Side-chain substitutions in a minibinder against adenylate kinase

The target was adenylate kinase from an unclassified Candidatus Gracilibacteria organism, represented by the sequence: MKLAFVGIQGCGKGTQGRILAEKYGFKVLELGTEFRNIIKSGSELGEKIKELVNNGMQVTEDLGREVMEKILTENTDENIIYDGFIRNKWNLEVFNNFVEDYKVVLFEIDLNKAKNRLYSRMYDLETGETFPGDMQVNPKNGNKLVKRDDDKDLEAIKKRFSEYIEKTLPVVEAQQKQGIVYEINADQEIEKVTEELERKLGLK

The starting minibinder had the sequence: GEEEARERLVTAFTIAVLDILEDQGATTRDIGPIVARFEREGLDAALELYIEAWGELVPEEVITRRGRQLIEELIEKIEAEQ

The predicted pose of the binder on its target:
């Protein structure tokens, strides 16, 4: 089963991805983490990206497409969760060239609750993973968890929310007409969100 | 360019709608259609959709005034950059 996770930042999709990975053996592929792994790898592509970043330049769409294509080509598991691969129109174009027969999981939550979760979330700077705000240490590796600077900034949060509304939602709404989108109420206890996922996806 | 200015206007409108409606329990699904209508058909068409969904909770005058103010401020900034 192939799943594409979509949701506003602070909706809790990362937590649900970890639960499904542990319970059903899904591989979780998070685009930002994989992008960073390529940069660290010393590959020709990673060195191109480092050179741009070191010169204060942005990663171009063409280079971003190249990175995404490499990641998708190298990760062809049958039980996989793609987190953050459907954010805008060109992301979806690339994704659809490499991934067939997937389901879109759309996490819905109240905007104030998403904002509050972002204010409270913790971050492992080394791995890129996010955790609930009451956690001080990553239980997998012992790394100290910290708060991201842009999670403290209301204007940065509003900008990220506006980008989701303007760029991501229209793409997902087009997919809803195709009948492949499964809406999940993320405004529930973690266990209840998991139960809804299992029921709607036929995992139980 | 002209496309960049349009995107800045859409973002300004989106933030105005977020500011007004987030305290009313709105989700991105509530706001998305209003923003899409603004981008496609302009302010007046977006306000029609807003009034249908939210007009009883937040008077049309509030969002119209705030939306126009933000758009005017953005236009002034763009002109000053020239």
């Amino acid at each position: 089963m192939k799943l594409a996770f979509v949701g506003i930042q602070g909706c809790g999709k990362g937590t649900q991805g970890r639960i499904l990975a542990e319970k059903y053996g899904f591989k979780v592929l998070e685009l930002g983490t994989e992008f960073r792994n390529i940069i660290k790898s010393g590959s020709e592509l990673g060195e191109k990206i480092k050179e741009l970043v070191n010169n204060g330049m942005q990663v171009t769409e063409d280079l971003g497409r190249e990175v995404m294509e490499k990641i998708l080509t190298e990760n062809t598991d049958e039980n996989i969760i793609y987190d953050g691969f459907i954010r805008n129109k060109w992301n979806l174009e690339v994704f659809n060239n490499f991934v067939e027969d997937y389901k879109v999981v759309l996490f819905e939550i109240d905007l104030n609750k998403a904002k509050n979760r972002l204010y409270s979330r913790m971050y492992d700077l080394e791995t890129g993973e996010t955790f609930p705000g009451d956690m001080q240490v990553n239980p997998k590796n012992g790394n100290k968890l910290v708060k991201r600077d842009d999670d403290k900034d209301l204007e940065a949060i509003k900008k990220r929310f506006s980008e989701y509304i303007e760029k991501t939602l229209p793409v997902v709404e087009a997919q809803q007409k195709q009948g492949i989108v499964y809406e999940i109420n993320a405004d529930q206890e973690i266990e209840k969100v998991t139960e809804e996922l299992e029921r709607k996806l036929g995992l139980k | 360019g002209e496309e960049e200015a349009r995107e800045r206007l859409v973002t300004a409108f989106t933030i105005a709608v977020l500011d007004i409606l987030e305290d009313q329990g709105a989700t991105t699904r509530d706001i998305g259609p209003i923003v899409a209508r603004f981008e496609r058909e302009g302010l007046d068409a977006a306000l029609e959709l807003y009034i249908e969904a939210w007009g009883e909770l937040v008077p049309e005058e509030v969002i119209t005034r705030r939306g126009r103010q933000l758009i005017e401020e953005l236009i002034e900034k763009i002109e000053a950059e020239q």

All structures and effects on binding described here came from computation, and none was measured in an experiment.

In the first round, the predicted effect of changing binder leucine 18 to methionine was stronger binding. Both side chains, on the first helix, lay against the target's Leu111, Phe161, Ser162 and Ile165. The unchanged partners left the gain unexplained, although flexible methionine may have fitted this largely nonpolar patch better. The variant became the baseline, the best design so far, on which further substitutions were made.

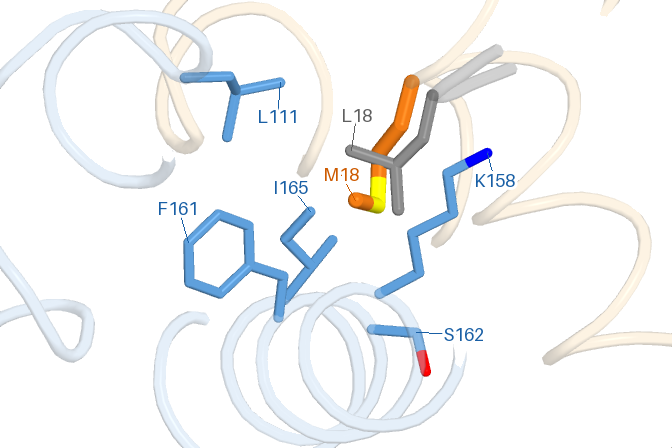
Leucine 18 to methionine, with the old side chain gray, the new one orange, and target Leu111, Phe161, Ser162 and Ile165 blue. These views use one predicted model apiece and draw its polar contacts as dashes; the description keeps to bonds found in a majority of the models.

With valine 35 changed to tyrosine, modelled binding came out far weaker than for the baseline. Val35, on the binder's second helix, had rested against target Ile165, whereas the variant could not be placed reliably. The aromatic ring was probably too large, and valine stayed.

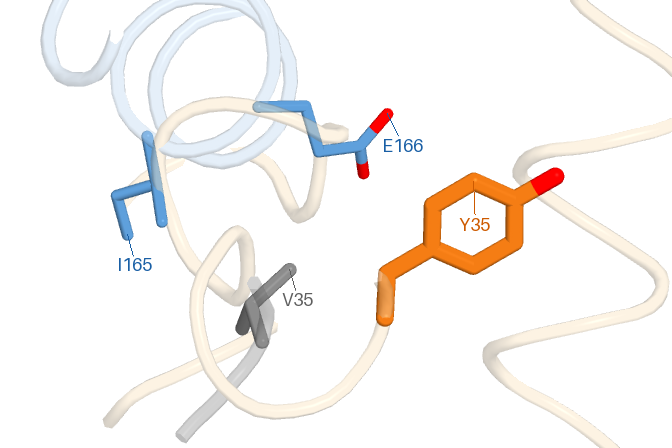
Valine 35 to tyrosine, overlaid on the earlier pose beside target Ile165 and Glu166.

Predicted engagement of the target by the threonine 28 to alanine variant intensified. On the binder's second helix, threonine had touched target Ile8, Leu111, Tyr164 and Ile165, while alanine retained only Tyr164 and Ile165. A methyl group may have suited this hydrophobic surface better than a larger side chain bearing a hydroxyl. Ala28 entered the baseline.

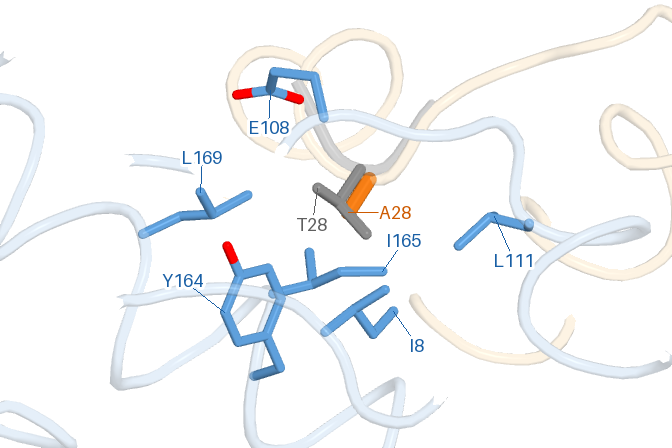
Threonine 28 to alanine, near target Ile8, Leu111, Tyr164 and Ile165.

Judged against the baseline, the threonine 14 to lysine variant had a much looser computed hold. Binder Thr14, on the first helix, had met target Ser162, Ile165 and Glu166, hydrogen bonding to the last. Lysine gave no dependable complex despite the nearby negative charge, perhaps because of its length, and was discarded.

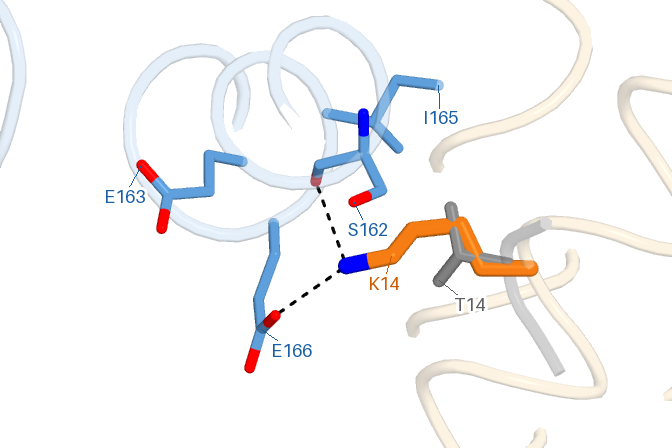
Threonine 14 to lysine, near target Ser162, Ile165 and Glu166.

Introducing glycine 32 to proline was expected to make binding far weaker. Binder Gly32 had only grazed target Ile165, yet the variant's placement became uncertain. Proline lacks a backbone amide hydrogen and may have distorted the second helix. Glycine was retained.

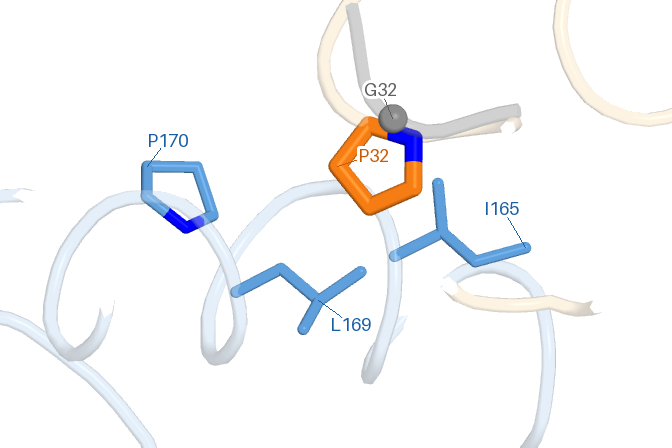
Glycine 32 to proline, overlaid on the earlier pose beside target Ile165, Leu169 and Pro170.

The modelled effect of isoleucine 31 to tyrosine was much weaker binding. Binder Ile31 had reached from the second helix to target Leu111 and Ile165. No credible arrangement emerged with tyrosine, whose ring probably crowded these aliphatic side chains, and the baseline stood.

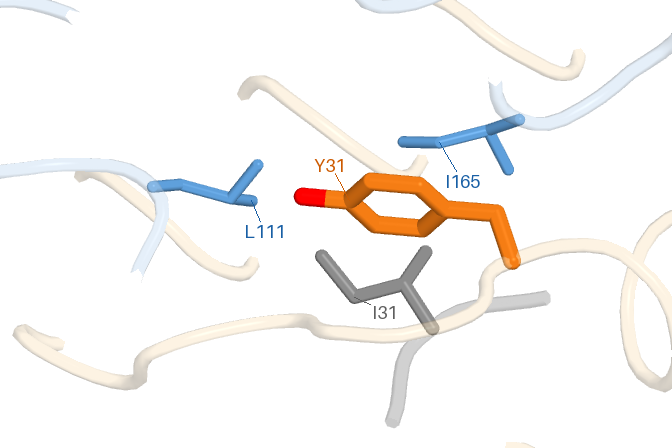
Isoleucine 31 to tyrosine, overlaid on the earlier pose beside target Leu111 and Ile165.

With valine 10 to leucine, isoleucine 31 to valine, glutamate 52 to alanine and leucine 74 to methionine combined, predicted binding came out stronger than for the baseline. Binder Leu10 preserved the contact with target Glu166, while the shorter Val31 kept target Ile165 and lost Leu111. Positions 52 and 74, on the binder's third and fourth helices, had no lasting target contact before or after. All four were carried forward, though none could be credited individually.

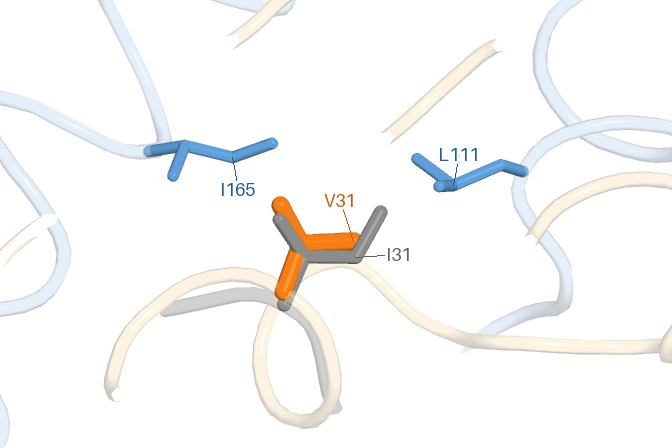
Isoleucine 31 to valine, near target Leu111 and Ile165.

The next round combined leucine 10 to arginine, alanine 26 to tyrosine, alanine 28 to valine and valine 35 to tryptophan, and computed engagement waned sharply. Binder Leu10 had touched target Glu166, and the binder's loop residue Ala26 had shared a backbone hydrogen bond with target Leu111. Binder Ala28 and Val35 had both met target Ile165. Added bulk may explain why no reliable complex appeared, but the individual effects could not be separated. None was kept.

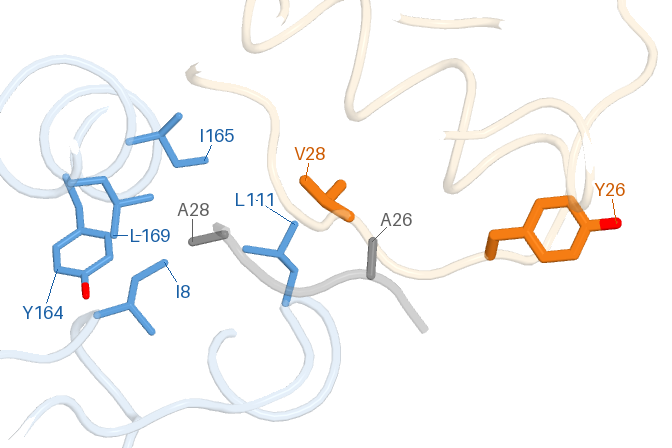
Alanine 28 to valine and alanine 26 to tyrosine, overlaid on the earlier pose beside target Leu111, Tyr164 and Ile165.

Relative to the baseline, the methionine 18 to arginine variant had a far looser predicted hold. Binder Met18 had nestled among target Leu111, Lys158, Phe161, Ser162 and Ile165. Arginine left the binding mode unresolved, plausibly because it brought positive charge into a mostly nonpolar site beside a lysine. Methionine remained.

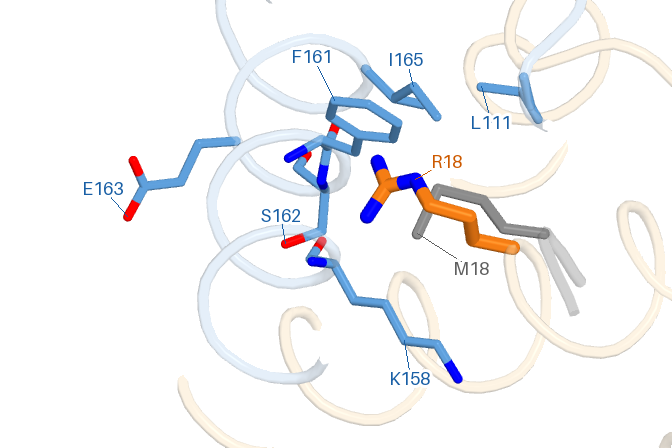
Methionine 18 to arginine, overlaid on the earlier pose beside target Leu111, Lys158, Phe161 and Ile165.

Changing aspartate 19 to glutamine was expected to weaken binding greatly. Asp19, on the binder's first helix, had formed a salt bridge with target Lys158. Neutral glutamine scarcely reached that lysine and the binder shifted, suggesting that the charge pair helped to position it. The substitution was dropped.

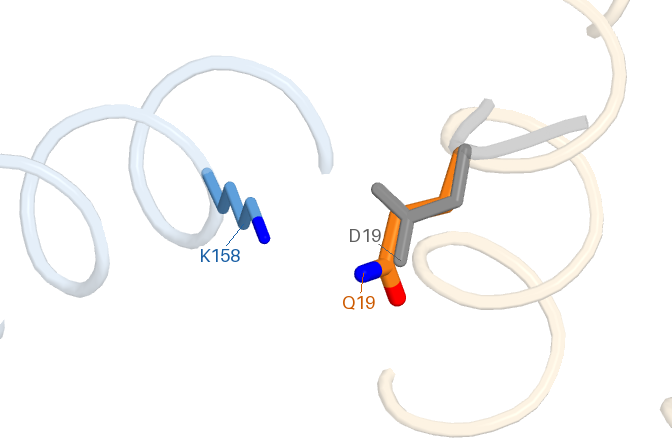
Aspartate 19 to glutamine, near target Lys158.

The computed effect of arginine 29 to asparagine was far weaker binding. From the second helix, binder Arg29 had lain against target Glu108 and Leu169 and formed salt bridges with Glu108 and Glu183. Short, uncharged asparagine presumably could not replace these links, and no trustworthy placement was found. Arginine was retained.

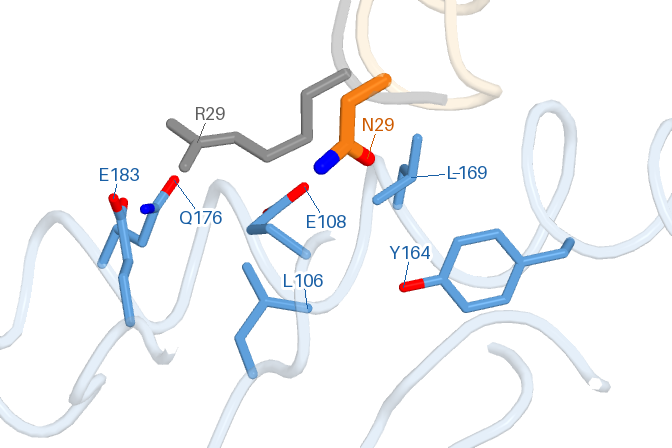
Arginine 29 to asparagine, overlaid on the earlier pose beside target Glu108, Leu169 and Glu183.

With aspartate 19 changed to tyrosine, predicted binding came out much weaker than for the baseline. The variant lacked the carboxylate that had paired with target Lys158 and had no well-defined bound position. An aromatic ring apparently could not compensate for the charge, so aspartate stayed.

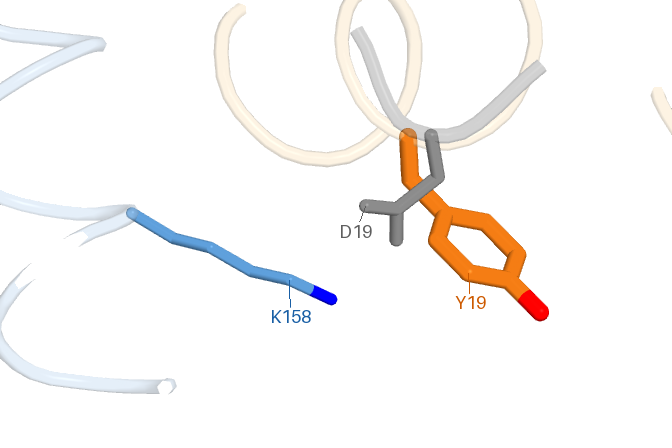
Aspartate 19 to tyrosine, overlaid on the earlier pose beside target Lys158.

Modelled engagement by the alanine 28 to glycine variant fell steeply. The methyl group of binder Ala28 had rested on target Tyr164 and Ile165, and without it the complex became uncertain. Both lost packing and a more flexible helix may have contributed. Alanine was kept.

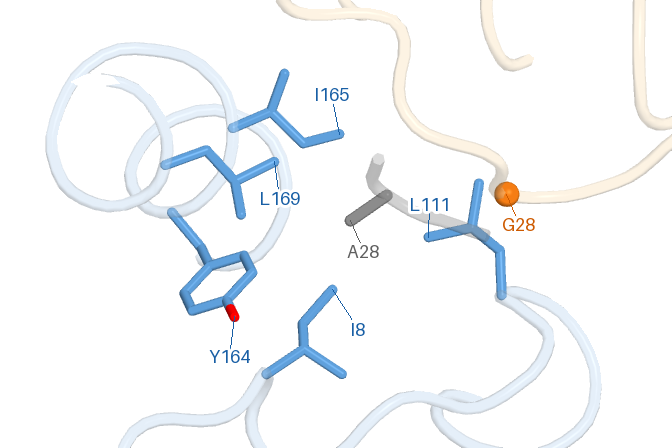
Alanine 28 to glycine, overlaid on the earlier pose beside target Tyr164 and Ile165.

Judged against the baseline, a variant combining leucine 10 to lysine, alanine 26 to proline, tryptophan 54 to tyrosine and glycine 67 to alanine had a much looser predicted hold. It could not be positioned with confidence and was set aside. Binder Leu10 had touched target Glu166, whereas binder Trp54 and Gly67 had no persistent target partners. Proline may have disturbed the loop's backbone hydrogen bond to target Leu111, but this round did not isolate it.

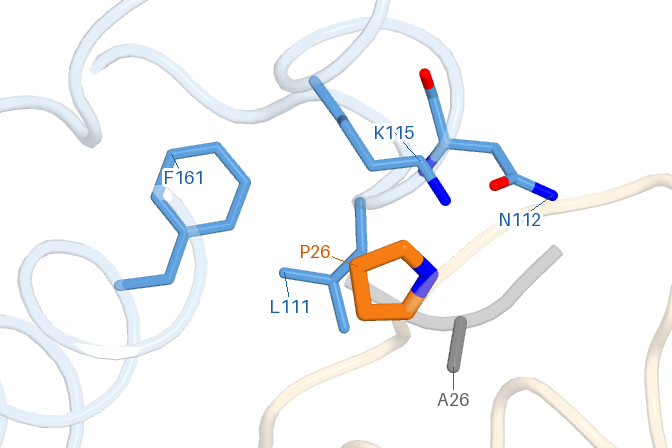
Alanine 26 to proline, overlaid on the earlier pose beside target Leu111, Asn112 and Lys115.

Adding leucine 70 to alanine to the binder was predicted to make binding tighter. Neither side chain at this fourth-helix position contacted the target consistently, so the contacts offered no explanation. Ala70 joined the baseline.

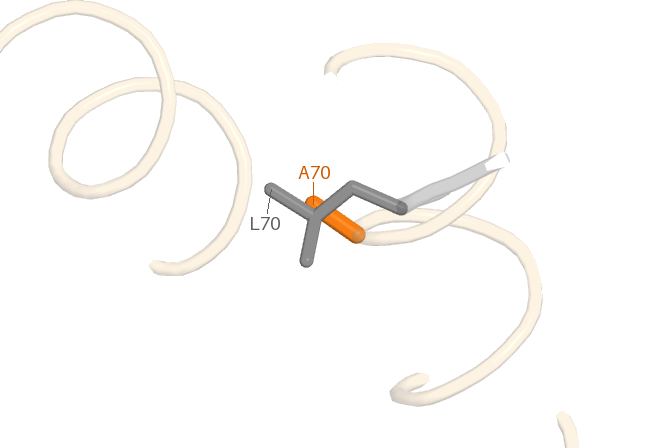
Leucine 70 to alanine, with no target residue near enough to be drawn.

The expected effect of aspartate 19 to lysine was far weaker binding. A positive charge replaced the salt-bridge partner of target Lys158, probably turning attraction into repulsion. No convincing complex resulted, and the baseline was unchanged.

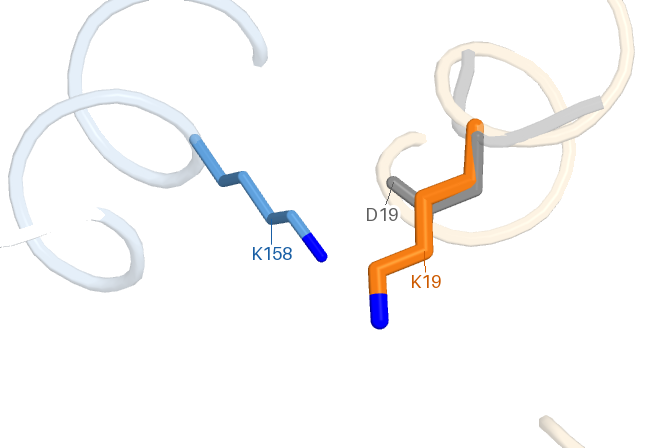
Aspartate 19 to lysine, overlaid on the earlier pose beside target Lys158.

With threonine 14 changed to valine, computed binding came out far weaker than for the baseline. Valine resembles threonine in shape but lacks the hydroxyl for a hydrogen bond to target Glu166, and the variant had no reliable placement. Together with the lysine result, this suggested a need for a compact polar side chain. Threonine remained.

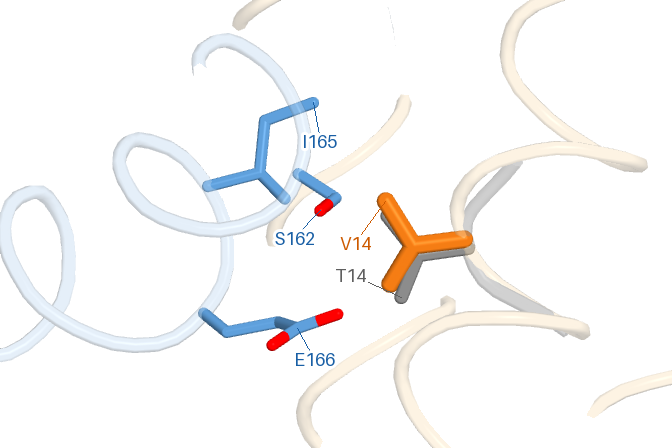
Threonine 14 to valine, overlaid on the earlier pose beside target Ser162, Ile165 and Glu166.

The best design overall carried Leu10, Met18, Ala28, Val31, Ala52, Ala70 and Met74 as its substitutions and was predicted to bind far better than the start. Its sequence was: GEEEARERLLTAFTIAVMDILEDQGATARDVGPIVARFEREGLDAALELYIAAWGELVPEEVITRRGRQAIEEMIEKIEAEQ

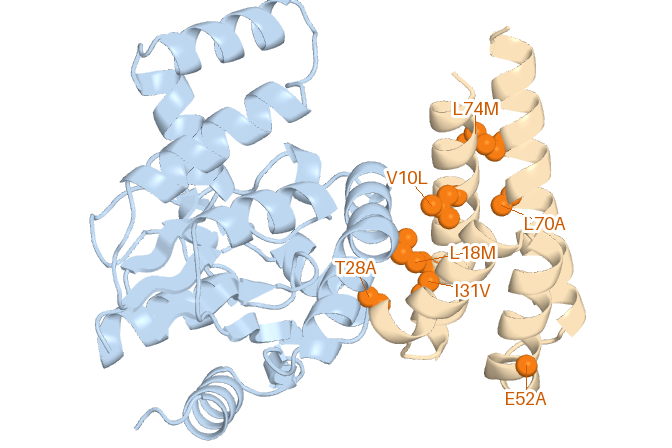
The final complex, with the target pale blue, the binder pale orange and side chains differing from the start as orange spheres.

Taken together, the predictions favored a binder that covered the target's hydrophobic patch of Leu111, Phe161, Tyr164 and Ile165 with nonpolar side chains of modest size: methionine at 18, alanine at 28 and small aliphatic residues such as valine at 31 and 35. Around this patch they favored matched polar partners, with binder Thr14 hydrogen bonding to target Glu166, binder Asp19 pairing with target Lys158, and binder Arg29 bridging target Glu108 and Glu183. The confidently modelled final interface also joined binder Thr11, Glu22 and the Ala26 backbone to target Glu166, Lys115 and Leu111, respectively, although these links were not tested singly. The predictions disfavored tyrosine at 31 or 35, arginine at 18, glycine at 28, proline at 32, and loss of the hydroxyl at 14, the negative charge at 19 or the long, positive side chain at 29.